User: The target is a DUF1330 domain-containing protein from Chloroflexota: MAARARTRVEYCTELVQVVWRGVPLVKGYMMIDTEVFDQEVFAEFAPKIVDAVQAHGGRFLMRGGTAEVIEGDWTPNRVVVMEFDSFERAQAFVRSTEYTSLNDLRSRCMRSSVVVVEGYDGPGS

The starting binder is an antibody Fv: VH: QVELVQSGAEVKKPGESLKISCKGSGYTFSYFGIGWVRQAPGKGLEWMGEIDLYDSNIEYSPSFQGQVTISADKSISTAYLQWSSLKASDTAMYYCARSFYDTNTPAYWGQGTLVTVSS VL: DIALTQPASVSGSPGQSITISCTGTSSGFGNGRYLSWYQQHPGKAPKLMIYEASKRASGVSNRFSGSKSGNTASLTISGLQAEDEADYYCSSYVVSLNIQVFGGGTKLTVL

Where does it sit on the target?

Reply: The heavy chain lies along a helical stretch that includes target Gln39, Phe42 and Ala43. The light chain meets loops around target Gly64, Ala67 and Asn77, and both chains reach target Arg78. Numbering is sequential along each chain and follows no antibody scheme. All structures and binding effects here are computed, not measured. Each variant is built on the best design so far, the reference, and compared with it.

User: What does light Asn31 to Phe do?

Reply: This CDR-L1 swap is predicted to be harmless, with no gain either, so the reference stays. Asn hydrogen-bonds to the backbone of target Ala67, while Phe finds no lasting contact. That lone bond seems to count for little in the starting design.

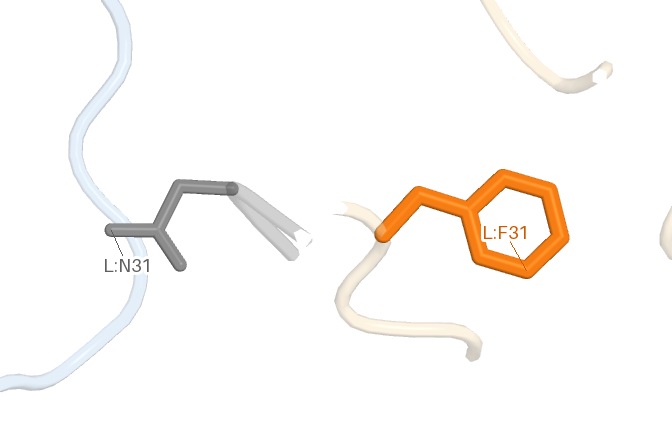
Light Asn31 to Phe, with the old binder laid onto the new pose, the old side chain gray and the new one orange; target residues, blue elsewhere, are too distant to appear. The close-ups each come from a single predicted structure, whose polar contacts are dashed; a bond that most other predictions lack is treated as absent in the text.

User: And light Val95 to Ser?

Reply: It is predicted to be very helpful and gives a new reference. Neither side chain at this CDR-L3 position holds a steady target contact. Elsewhere, light Asn31 gains packing and a backbone-to-backbone hydrogen bond with target Ala67, and heavy Asp102 trades its salt bridge with target Arg78 for a hydrogen bond to target Gln39. The smaller, polar residue may let the loops settle differently, but its own contacts don't explain the gain.

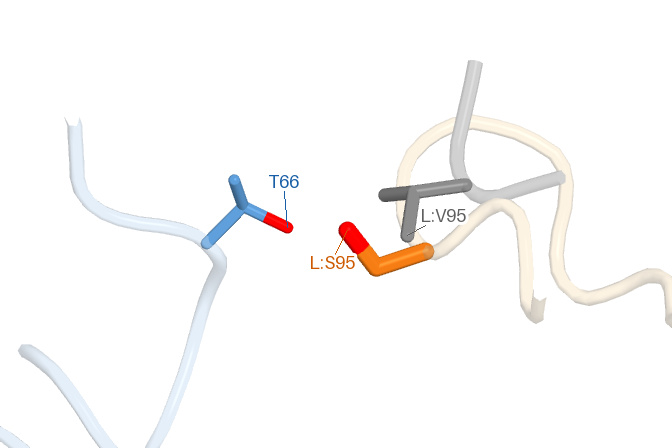
Light Val95 to Ser, near target Thr66.

User: What about heavy Tyr54 to Phe with heavy Arg98 to Lys?

Reply: The pair is predicted to be very harmful and is dropped. In the reference, Tyr54 in CDR-H2 rests on target Pro47, and Arg98 in CDR-H3 forms a salt bridge with target Glu40. The variant cannot be placed reliably on the target. Lys keeps the charge but lacks arginine's reach and forked tip, which might matter, though the lost tyrosine hydroxyl cannot be excluded.

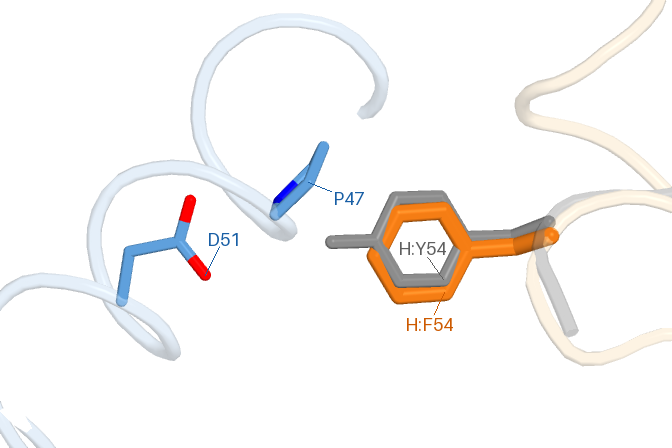
Heavy Tyr54 to Phe, laid onto the reference pose, with target Pro47 and Asp51.

User: How do light Tyr34 to Gly and light Gln100 to His fare?

Reply: They are predicted to be harmful, so the reference stands. Tyr34 hydrogen-bonds to the backbone of target Gly64, a contact that Gly loses. The pose moves, and light Asn31 stops packing against target Ala67. Light position 100 has no steady contact either way, so the missing ring is the likelier cause, though it isn't tested alone.

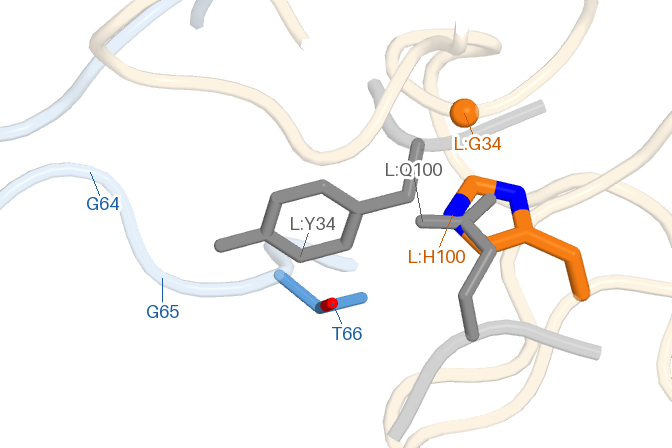
Light Tyr34 to Gly and Gln100 to His, with target Gly64, Gly65 and Thr66.

User: Suppose heavy Tyr31 goes to Phe and light Lys55 to Arg?

Reply: Predicted to be harmless, this variant comes out about level and isn't kept. In CDR-L2, Lys55 only grazes the target, whereas Arg packs against target Glu35 and forms a salt bridge with it. In CDR-H1, Tyr31 lies on target Pro47, whereas Phe just brushes target Ala43. Gain and loss may cancel.

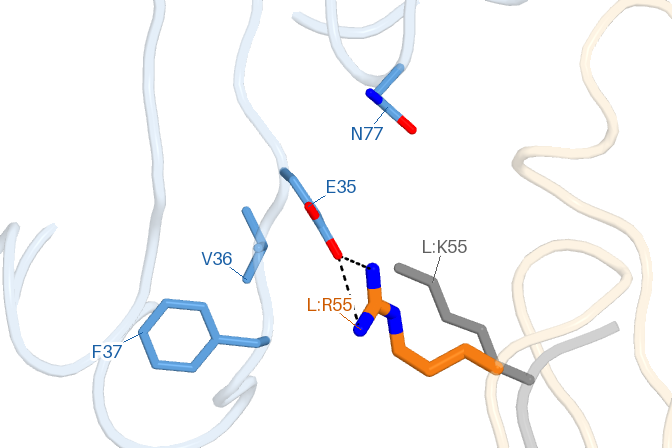
Light Lys55 to Arg, with target Glu35, Val36, Phe37 and Asn77.

User: What happens with heavy Tyr31 to His and light Arg33 to Asn?

Reply: That combination is predicted to be harmful and is set aside. His keeps the contact with target Pro47. Light Arg33, however, hydrogen-bonds to the backbone of target Gly64 and lies against target Gly64 and Arg78, and Asn keeps none of this as the pose shifts. Arginine's length seems worth having, even with the like charge of target Arg78 nearby.

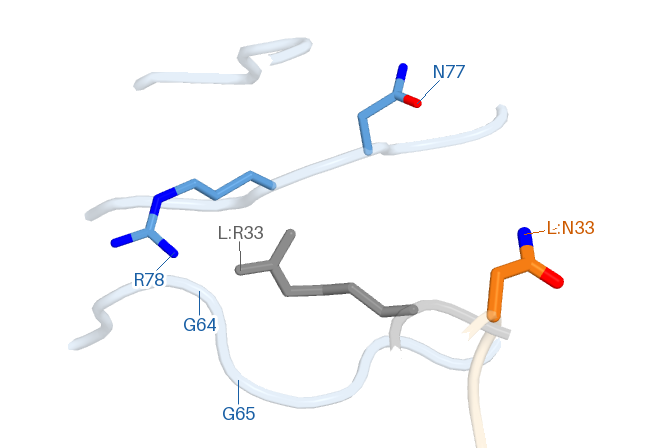
Light Arg33 to Asn, with target Gly64, Gly65, Asn77 and Arg78.

User: And heavy Phe100 to Val with heavy Tyr101 to Ser?

Reply: These CDR-H3 swaps are predicted to be harmful, and neither is kept. Val still meets target Gln39, as Phe does. Tyr101 covers target Phe42, Ala43 and Ala46, while Ser only skims the helix. Leaving that hydrophobic patch uncovered probably costs more than is gained elsewhere, including new hydrogen bonds from light Ser95 to target Thr66.

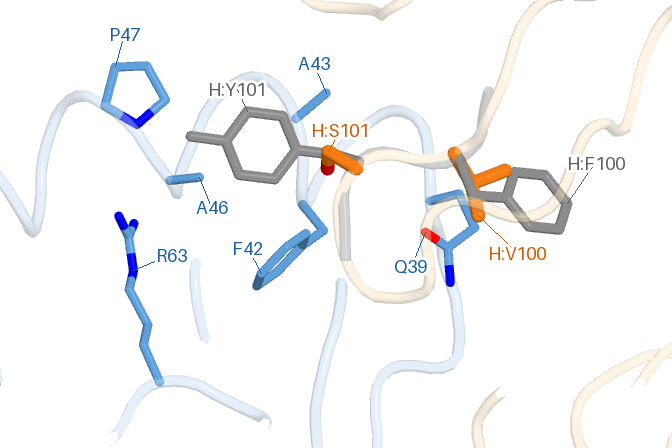
Heavy Phe100 to Val and Tyr101 to Ser, with target Gln39, Phe42, Ala43 and Ala46.

User: What of heavy Tyr54 to Arg and light Tyr34 to Phe?

Reply: Together they are predicted to be helpful, and both enter the reference. Light Phe34 gives up the hydrogen bond to target Gly64 but packs against target Gly65 and Thr66, where glycine's exposed backbone may suit a flat ring. Heavy Arg54 loses tyrosine's contact with target Pro47 and makes no steady new one. Meanwhile, the heavy Tyr101 backbone bonds to target Gln39, and heavy Asp102 reaches target Val36. Neither swap can take sole credit.

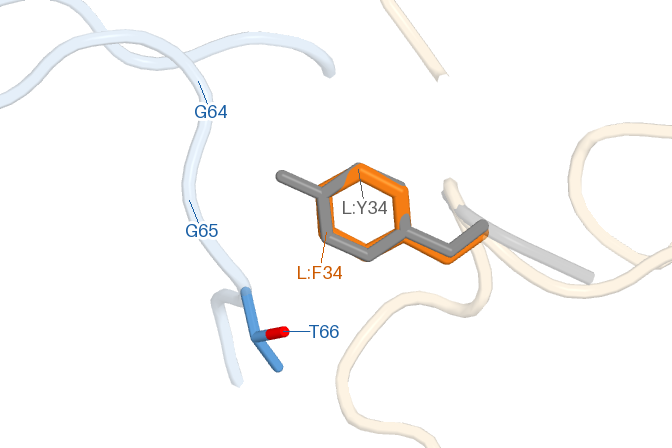
Light Tyr34 to Phe, with target Gly64, Gly65 and Thr66.

User: How about heavy Asp102 to Glu with light Arg33 to Tyr?

Reply: This variant is predicted to be very harmful, leaving the reference unchanged. Asp102 fits against target Val36 and Phe42 and hydrogen-bonds to target Gln39. The longer Glu keeps only Phe42 of these, forming salt bridges with target Arg63 and Arg78 instead. Light Tyr33 loses arginine's hydrogen bond and hardly reaches target Gly64, and the binder shifts. The new salt bridges apparently cannot make up for those losses.

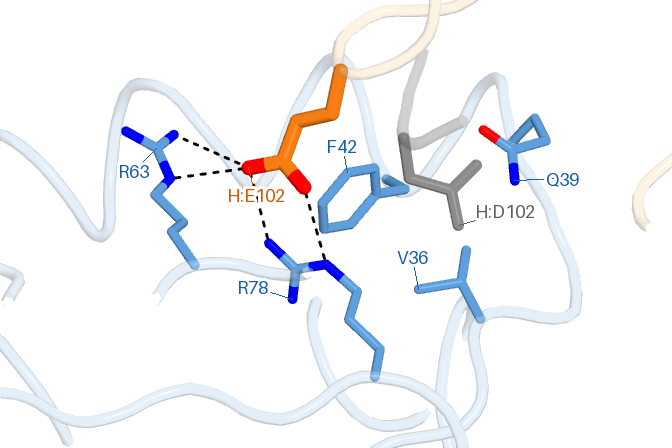
Heavy Asp102 to Glu, with target Val36, Gln39, Phe42, Arg63 and Arg78.

User: What do light Asn31 to Leu and light Ser95 to Ala do?

Reply: The effect is predicted to be harmful, so both are discarded. In this reference, Asn31 hydrogen-bonds to the backbone of target Pro76 and Asn77. Leu keeps the contacts with target Ala67 but replaces those bonds with packing. Ala95 loses serine's faint contact with target Thr66. Both swaps remove polar groups, which these target loops appear to favor.

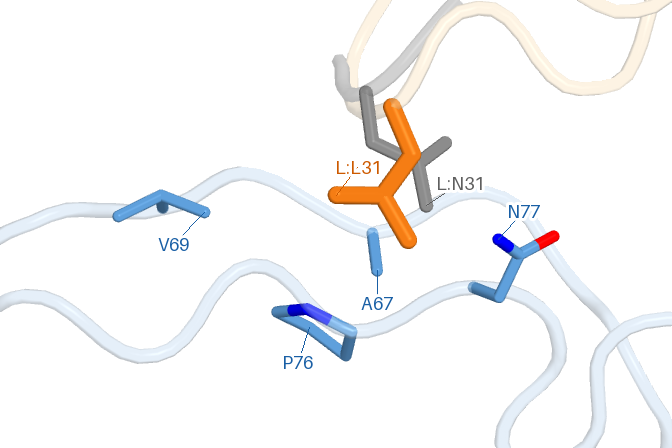
Light Asn31 to Leu, with target Ala67, Val69, Pro76 and Asn77.

User: And heavy Tyr101 to Trp with heavy Asp102 to Tyr?

Reply: They are predicted to be very harmful and go no further. The reference residues sit against target Val36, Gln39, Phe42, Ala43 and Ala46, but the variant has no trustworthy pose to compare. Two larger neighbors may overcrowd this part of the interface.

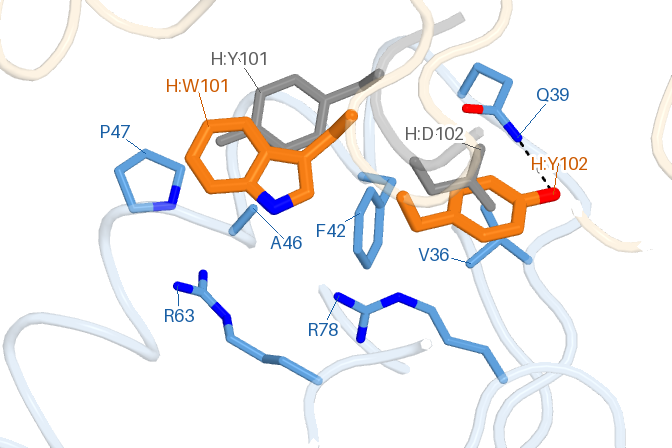
Heavy Tyr101 to Trp and Asp102 to Tyr, with target Val36, Gln39, Phe42, Ala46 and Arg78.

User: What about light Arg33 to Lys and light Phe34 to Ser?

Reply: The reference stays, as this pair is predicted to be very harmful. Lys preserves the hydrogen bond to target Gly64 but not the packing against target Gly64 and Arg78. Ser loses the ring's contacts with target Gly65 and Thr66, and the pose changes. This suggests that the target loop needs broad side chains against it as well as a hydrogen bond.

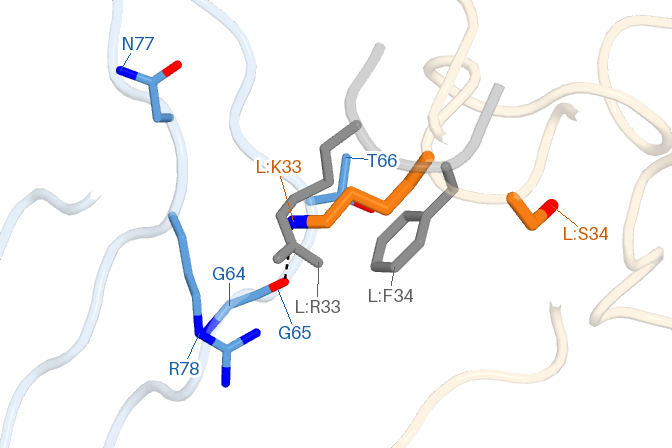
Light Arg33 to Lys and Phe34 to Ser, with target Gly64, Gly65, Thr66 and Arg78.

User: How do heavy Tyr108 to Leu and light Asn31 to Ser compare?

Reply: They are predicted to be harmful and aren't carried forward. Heavy position 108 has no steady contact before or after. Light Ser31 keeps the backbone bond to target Ala67 but loses the packing there and the bonds to target Pro76 and Asn77, perhaps because it is too short. Asn31 lacks those contacts in the starting design, which could explain why Phe is tolerated there.

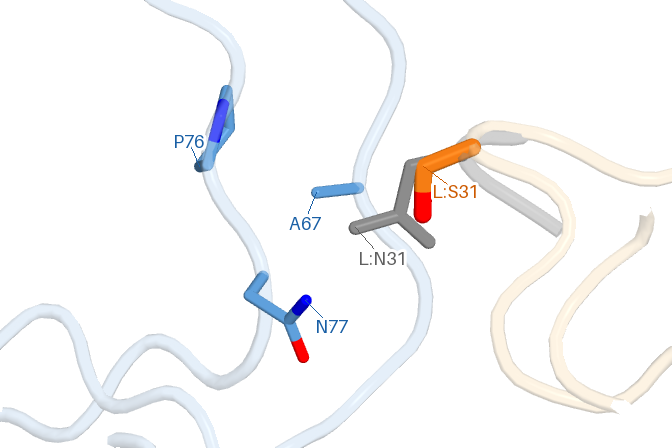
Light Asn31 to Ser, with target Ala67, Pro76 and Asn77.

User: And heavy Tyr31 to Arg with heavy Tyr101 to Leu?

Reply: This variant is predicted to be helpful and becomes the reference. Arg31 lies against target Ala43 and Glu44, as Tyr does, and its charge may suit that acidic neighborhood, although no salt bridge appears. Leu101 lets go of target Ala46 but still covers target Phe42 and Ala43 and keeps the backbone bond to target Gln39. Heavy Asp102 leaves target Phe42 and gains packing and a backbone hydrogen bond with target Arg78, while heavy Phe32 reaches target Gln39. The two swaps' contributions cannot be separated.

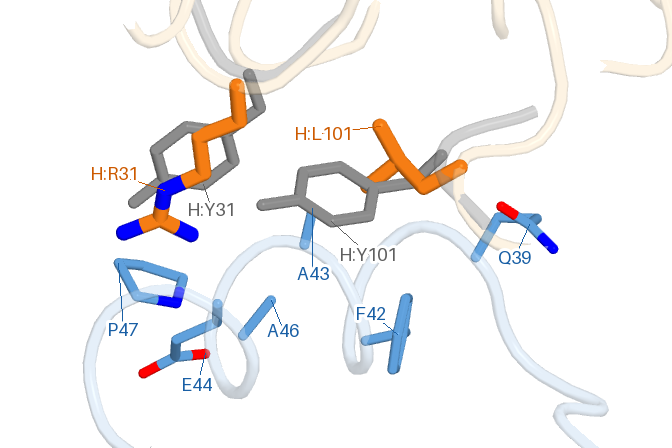
Heavy Tyr31 to Arg and Tyr101 to Leu, with target Gln39, Phe42, Ala43, Glu44 and Ala46.

User: Which design is best overall?

Reply: The current reference, predicted to be far better than the start: VH: QVELVQSGAEVKKPGESLKISCKGSGYTFSRFGIGWVRQAPGKGLEWMGEIDLRDSNIEYSPSFQGQVTISADKSISTAYLQWSSLKASDTAMYYCARSFLDTNTPAYWGQGTLVTVSS VL: DIALTQPASVSGSPGQSITISCTGTSSGFGNGRFLSWYQQHPGKAPKLMIYEASKRASGVSNRFSGSKSGNTASLTISGLQAEDEADYYCSSYVSSLNIQVFGGGTKLTVL

It carries heavy Tyr31 to Arg, Tyr54 to Arg and Tyr101 to Leu, plus light Tyr34 to Phe and Val95 to Ser. Its interface is modelled with confidence, and light Ser95 now hydrogen-bonds to target Thr66.

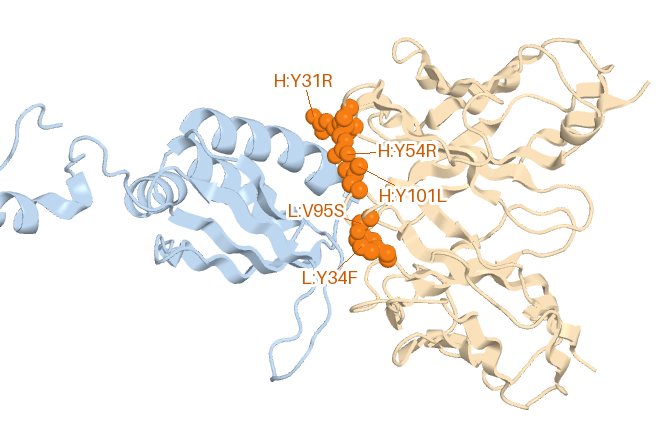
The final complex, with the target pale blue, the binder pale orange and the side chains that differ from the start as orange spheres.

User: So what does this target want from a binder?

Reply: On the heavy chain, the predictions favor a hydrophobic residue such as Leu101 over target Phe42 and Ala43, a short Asp102 beside target Val36, Gln39 and Arg78, and Arg98 paired with target Glu40. On the light chain, they favor Asn31 bonding to the target's loop backbone, a long Arg33 at target Gly64, an aromatic ring at position 34 over target Gly65 and Thr66, and a small, polar Ser95.

They disfavor shrinking light positions 33 and 34, enlarging heavy 101 and 102, cutting heavy 101 down to Ser, and giving up close fit for extra salt bridges. Most of these preferences are inferred from paired swaps; only light Val95 to Ser shows a predicted benefit on its own.